# Tuning a minibinder against a plant tRNA methyltransferase

The target is tRNA (guanine-N(7)-)-methyltransferase from Euphyllophyta, possibly a single domain of it.

Target sequence: MDNETKATTFSKSTGLPRKRFYRARAHSNPLSDSHFPIPISPAHVDYSLHFPKFVEADNKFIKKVEFADIGCGFGGLLISLATLFPDTLMIGMELRDKVTEYVKERILALRRTSSEGQYENISVVRTNSMKYIPNYFEKGQLSKMFFLFPDPHFKEKNHRRRVISTHLLDEYAYVLRAGGIIYTITDVEELGEWMKSCLEKHPMFESLTQEELVSDPVVELLCSATEEGQKVARNGGQTFRAVFRRIAYVS

Starting binder sequence: SREERAVEAILRLIRKYPDEEWAIRFVFELFPDPEERAEVLRRIIEEEPAYAPAAREALEELERASR

A model of the two together, with the target as the first chain:
């Protein structure tokens, strides 16, 4: 990228990448394109690449990822969570190459322009979360999973592509620790009913109480931290939320 | 029933992610009643031979603790 092109790709006032240069078609990449790297197992995830400030000099990491943002889009939630939970490692999973590239550049720019250590706890990976969650996270590793404004797949034949389903919830229960929380939100009523119904029927999940929802600072971010949620708010639309915990009765 | 769905979910998970220790832990996490735990462990012994030794050991420990 020459100097003139670079100057227009990044904001002069903030140093952050401009989204319009990283746009991708919503449906452009077939799932058969597997040219992105996939770790063989969670032990092969390169923490020094993603979280260099959390890896000791002898290549030992001191923490594992606890939050996963599934379909993280342009990274808005990750950025808000990074300052709210500065000691927690988080990773966004996004399939679209240009969108993932944007988030990578946004995080790097925030790290350069912020106080030492800020935004070092968030990263992003290009991957297919419907296939490769067990490649990234061990049993019981995660404490929070986020599914904000997922694709609705309206036609009945496409419901098998929905990121919330009985079989996928089995996997989420496996990687979530006891008491770990799934957060979902959508502006599509039918999808909201689908996600809530799947979670209610799944034996490993139970809904949070109203008291728990009010006291959870993450719940306010589900709508406010993303472009999708902000667009719904500007247009006076509704959102549909389902927040569930991974059950464990053992004391 | 929730109990039958929980057994079905455990069986799906241990078939997909073989891990004897974690499979037994799911039984204890999802069934607080010792009699229900014992029934699920007996079903695992019957339906999943690969897990039968771990499930038998857990069942024996439950039966010892009930005395």

All structures and outcomes here are computed predictions, and none has been checked by experiment.

## The two helices

The first variant, R5Q, underperforms the starting binder in silico and is set aside. In helix 1, R5 hydrogen-bonds to the backbone of target K201 and rests against P203. With the shorter, neutral glutamine, the binder has no reliable predicted placement, so its new contacts are unknown.

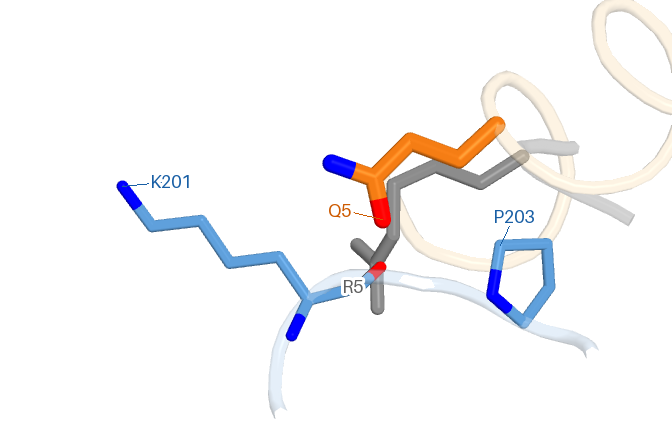
R5Q beside target K201 and P203, with the old side chain in gray, the new one in orange and target residues in blue. These views use one predicted model apiece and draw its polar contacts as dashes; the text counts only contacts that most of the models share.

With E29L, computed binding goes down sharply. E29, in helix 2, forms a salt bridge with target R246, touches A248 and V250, and shares a backbone hydrogen bond with Y249. Leucine cannot pair with the arginine's charge, which may be why no dependable complex emerges in this sequence.

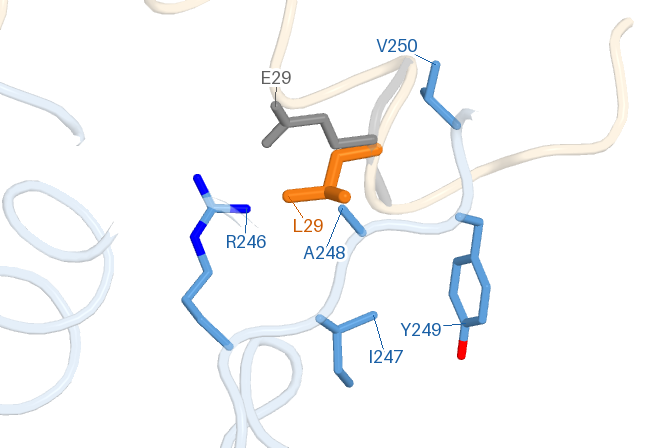
E29L laid onto the earlier pose, with target R246 through V250.

A9V+F26L outperforms the starting binder in silico and becomes the parent sequence. In helix 1, A9 only grazes the target, whereas the larger valine nestles against target H202, P203 and M204. In helix 2, leucine keeps the phenylalanine's contact with target M204 but loses R246. Binder L13 also leaves target Y174, and binder W22 leaves target G140. Fuller packing at position 9 is a plausible cause, but neither swap is tested alone.

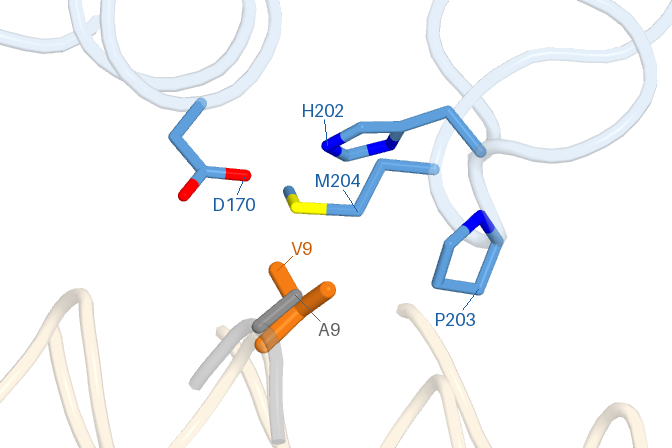
A9V with target D170, H202, P203 and M204.

E29Q underperforms the new parent sequence in silico by a wide margin. E29 still pairs with target R246, touches A248 and bonds to the Y249 backbone. Glutamine has nearly the same shape without the charge, yet yields no trustworthy pose, suggesting that a neutral polar group is a poor substitute here.

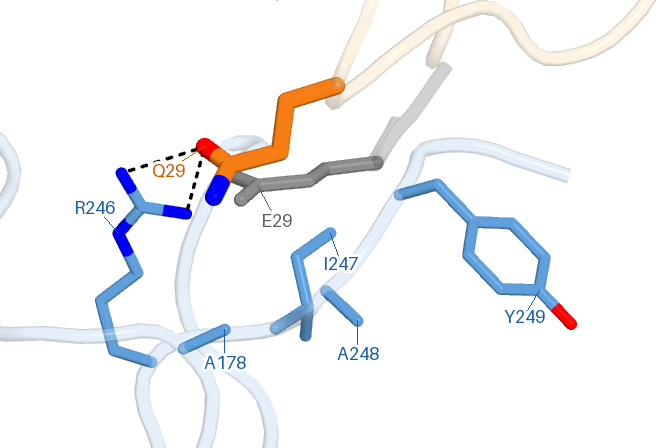
E29Q with target A178 and R246 through Y249.

Repeated on this parent sequence, E29L leaves computed binding about level and is not adopted. Leucine trades the glutamate's contacts for nonpolar ones with target M204 and I247. Binder L30 gains target P203, while binder V9 and L13 lose target M204. The new packing may offset the missing salt bridge, although the same swap fares badly in the starting binder.

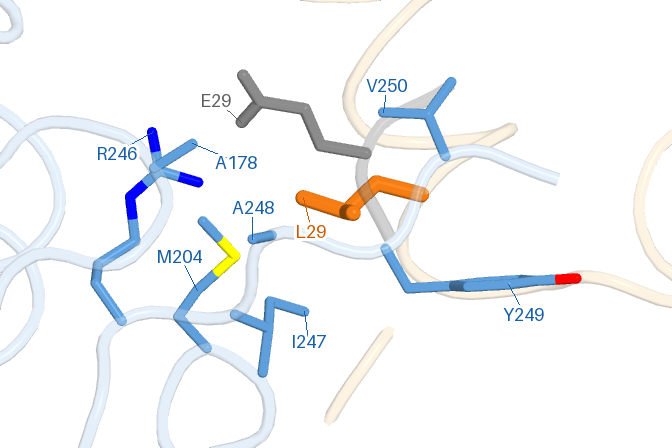
E29L with target A178, M204 and R246 through V250.

## The connecting loop and helix 1

Y17L sends computed binding steeply down. Y17 sits in the loop between the binder's helices and leans on target Y174. Leucine is also hydrophobic, but it probably cannot reproduce the reach and flat face of an aromatic ring, and the variant finds no convincing position on the target.

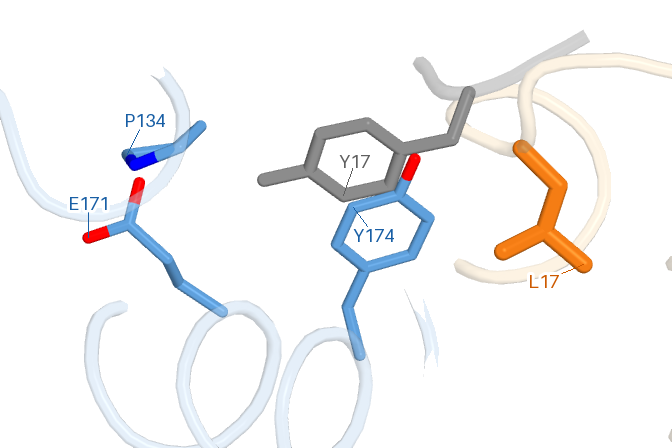
Y17L laid onto the earlier pose, with target P134, E171 and Y174.

Computed binding also goes far down with D19P. This loop aspartate makes a salt bridge with target K139. Proline removes the charge and restricts the backbone, and either effect could explain why the binder's placement becomes uncertain.

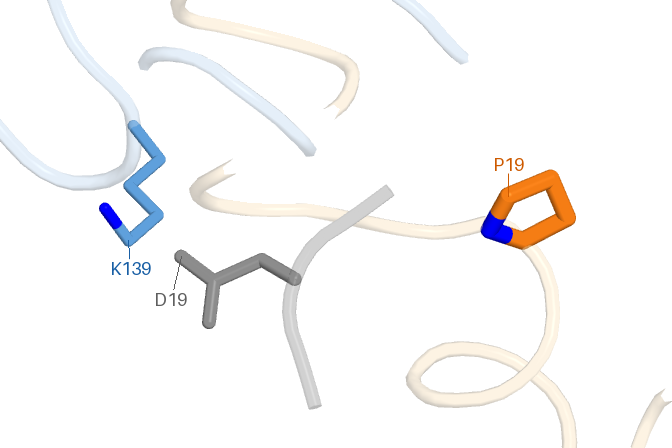
D19P laid onto the earlier pose, with target K139.

The double swap V9E+Y17F strongly underperforms in silico. Glutamate puts a charge where valine fits against target H202, P203 and M204, and burying a charge is usually costly. Phenylalanine keeps the ring that meets target Y174 but lacks the hydroxyl. With no reliable structure and both swaps made together, the loss cannot be assigned to either.

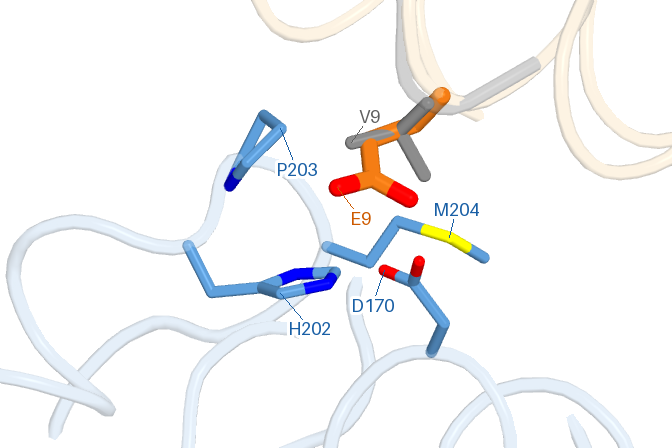
V9E laid onto the earlier pose, with target D170, H202, P203 and M204.

For R12V, computed binding goes down heavily. R12 extends from helix 1 to form a salt bridge with target D170. Valine is short, uncharged and less suited to a helix, any of which might account for the lack of a well-defined complex.

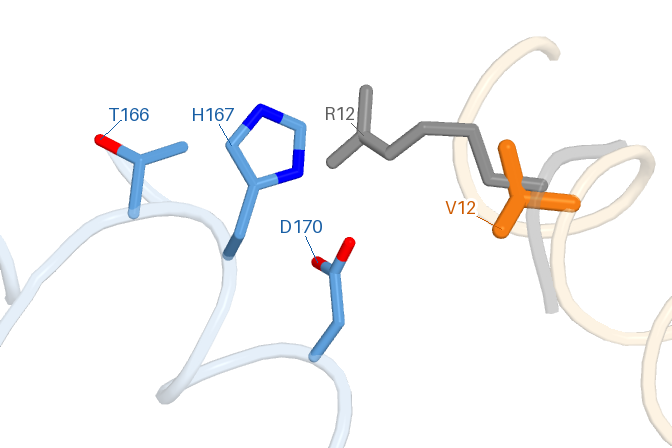
R12V laid onto the earlier pose, with target T166, H167 and D170.

R5Q, now in the presence of A9V+F26L, outperforms the parent sequence in silico and is carried forward. Glutamine stays against target P203 but gives up the hydrogen bond to K201. Meanwhile binder R2, about a helical turn away, gains hydrogen bonds to the target backbone at E200, H202 and F205. Removing a neighboring arginine may let R2 settle there. Since this swap hurts the starting binder, its benefit appears to depend on the earlier pair.

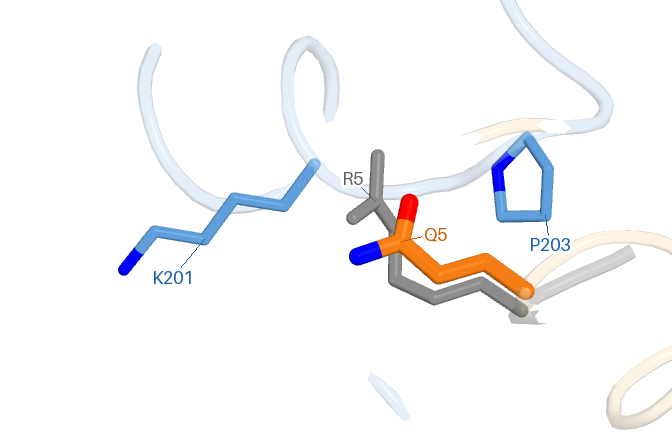
R5Q with target K201 and P203.

K16E underperforms the updated parent sequence in silico. At the end of helix 1, K16 merely brushes target E171, and glutamate makes no lasting contact, although binder D19 gains packing against target K139. Repulsion between the new glutamate and the target's acidic D170 and E171 is a possible cause, since charges interact without touching.

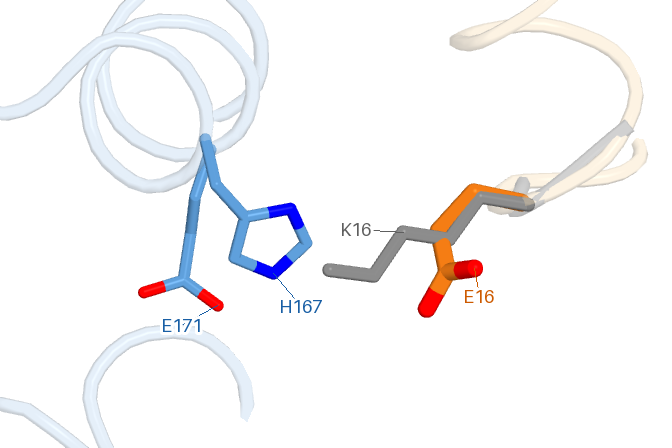
K16E with target H167 and E171.

## The edges of the interface and the acidic patch

On the parent sequence that now includes R5Q, E29L takes computed binding far down. Leucine lies against target M204, I247, A248 and Y249, but the R246 salt bridge and Y249 backbone bond disappear. Binder R12 gains target H167, and binder L30 gains target P203. However, binder R2 loses its bonds to target H202 and F205, and binder Q5 leaves target P203. The added packing seems a poor trade for those polar anchors.

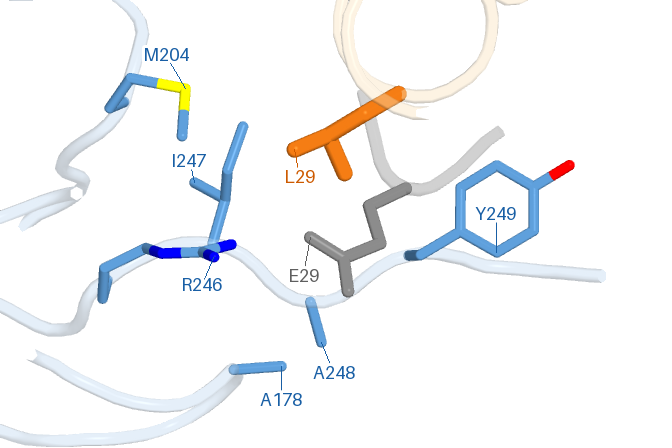
E29L with target A178, M204 and R246 through Y249.

R2M underperforms severely in silico. Near the start of helix 1, R2 rests on target P203 and hydrogen-bonds to the backbone of E200, H202 and F205. A methionine side chain cannot donate such bonds. The binder adopts a different pose, with M2 only skimming target R106, which suggests that the arginine helps set the binding position.

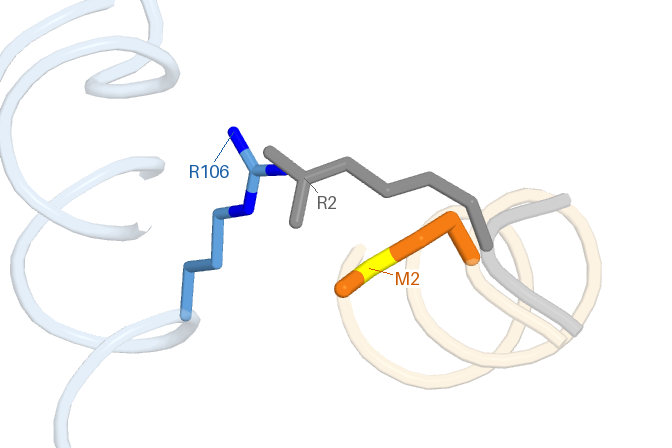
R2M with the old binder laid onto the new pose, beside target R106.

When Y17L is tried on the current parent sequence, computed binding again goes down sharply. The ring that meets target Y174 is removed, and no dependable pose remains. The same result in two backgrounds suggests that this loop position needs more than hydrophobicity.

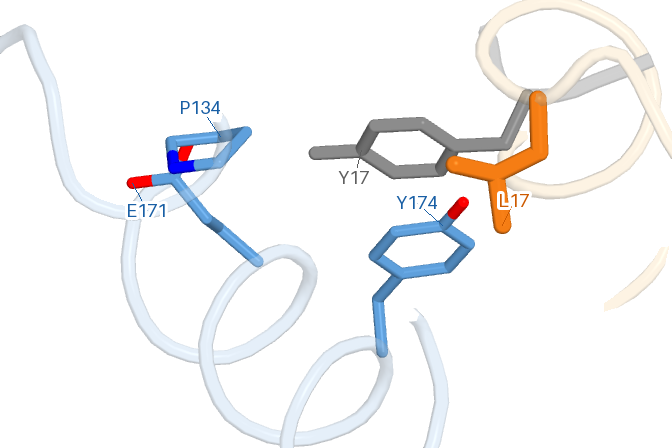
Y17L laid onto the earlier pose, with target P134, E171 and Y174.

L13Y greatly underperforms in silico. In helix 1, L13 fits against target D170 and M204. Tyrosine is longer and more rigid, with a polar tip, so it may crowd this space, although the predicted complex is too uncertain to show a clash.

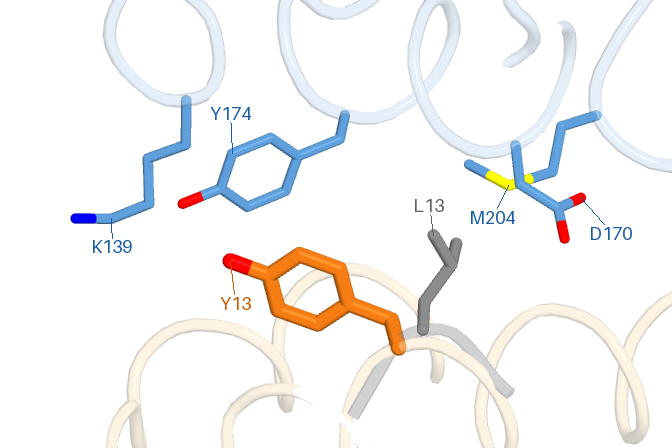
L13Y laid onto the earlier pose, with target K139, D170, Y174 and M204.

With E3R, computed binding goes up, and the swap joins the parent sequence. E3, in helix 1, has no persistent partner, whereas arginine lies along target V250 and hydrogen-bonds to the backbone of S251. Its length and positive charge probably suit this end of the target chain. Target V250 also gains a backbone hydrogen bond with binder L30 and contact with binder F31, while binder Y17 bonds to target E171. In exchange, binder L13 leaves target M204, and binder E29 loses its salt bridge to target R246 and its backbone bond to Y249.

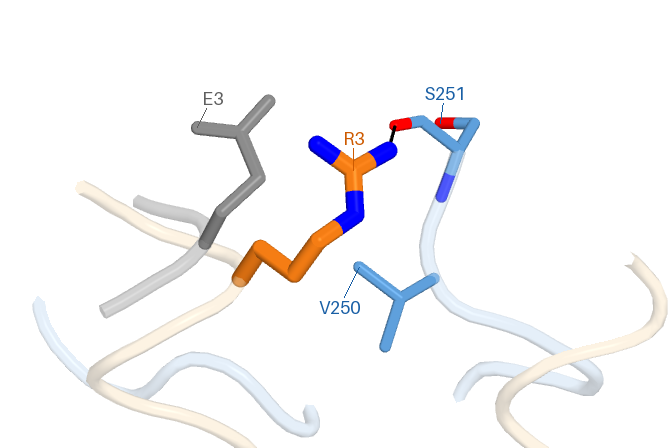
E3R with target V250 and S251.

R2E+E29Q drives computed binding far down. R2E reverses the charge and removes the donors that hold the target backbone at E200, H202 and F205. E29Q neutralizes a residue that now only grazes target A248 and Y249. No reliable pose results, and because R2M and E29Q each hurt earlier parent sequences, either position could contribute.

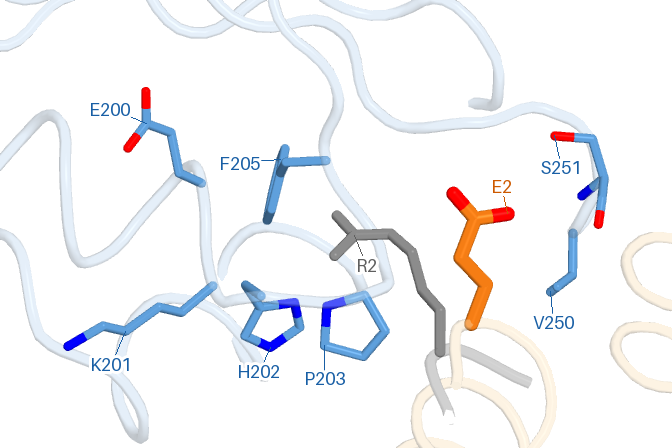
R2E laid onto the earlier pose, with target E200 through P203, F205, V250 and S251.

Y17H+W22M underperforms the parent sequence in silico by a large margin. Histidine keeps the hydrogen bond to target E171 but loses the tyrosine's packing against P134 and Y174. In helix 2, methionine keeps the tryptophan's contact with target Y174 but not K139. The pose shifts, binder D19 loses its salt bridge with target K139, and binder R2 loses its bonds to target E200 and H202. The large rings may steady the whole interface, but their separate roles are unresolved.

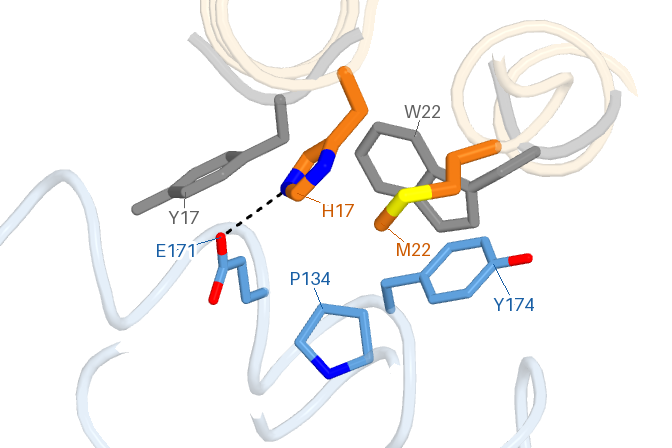
Y17H+W22M with the old binder laid onto the new pose, beside target P134, E171 and Y174.

## The whole interface

The best design carries E3R+R5Q+A9V+F26L. It far outperforms the starting binder in silico, and its interface is predicted with confidence.

Final binder sequence: SRREQAVEVILRLIRKYPDEEWAIRLVFELFPDPEERAEVLRRIIEEEPAYAPAAREALEELERASR

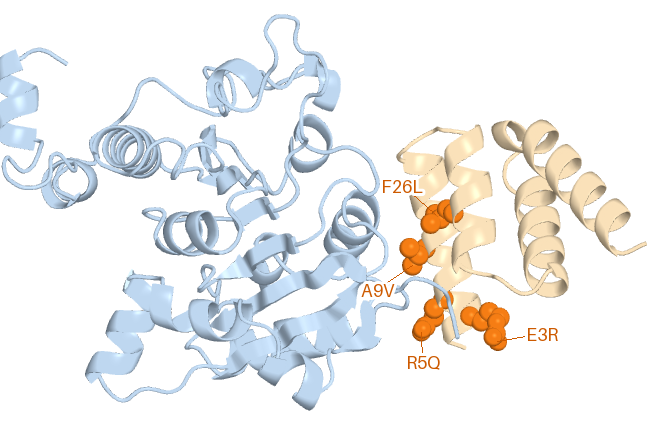
The final complex, with the target in pale blue, the binder in pale orange and the side chains that differ from the start as orange spheres.

Against target E200 through F205, the predictions favor an arginine at binder position 2 to hydrogen-bond with the backbone, and compact A6 and V9 around target P203. Glutamine is preferred at position 5 once V9 and L26 are present. Along the target's C-terminal stretch, they favor arginine at position 3, supported by nonpolar binder residues L30, F31 and P32.

Elsewhere, the predictions favor complementary charges, with binder R12 facing target D170, binder D19 facing target K139, and lysine rather than glutamate at position 16. Binder L13 supplies a medium-sized nonpolar side chain, while aromatic Y17 and W22 cover target Y174.

The predictions argue against removing R2 or R12, putting tyrosine at position 13, leucine at 17 or proline at 19, and, less certainly, placing a charge at 9 or shrinking W22. Glutamate remains the safest choice at position 29, even though its salt bridge is absent from the final interface: glutamine lowers computed binding, and leucine at best leaves it level.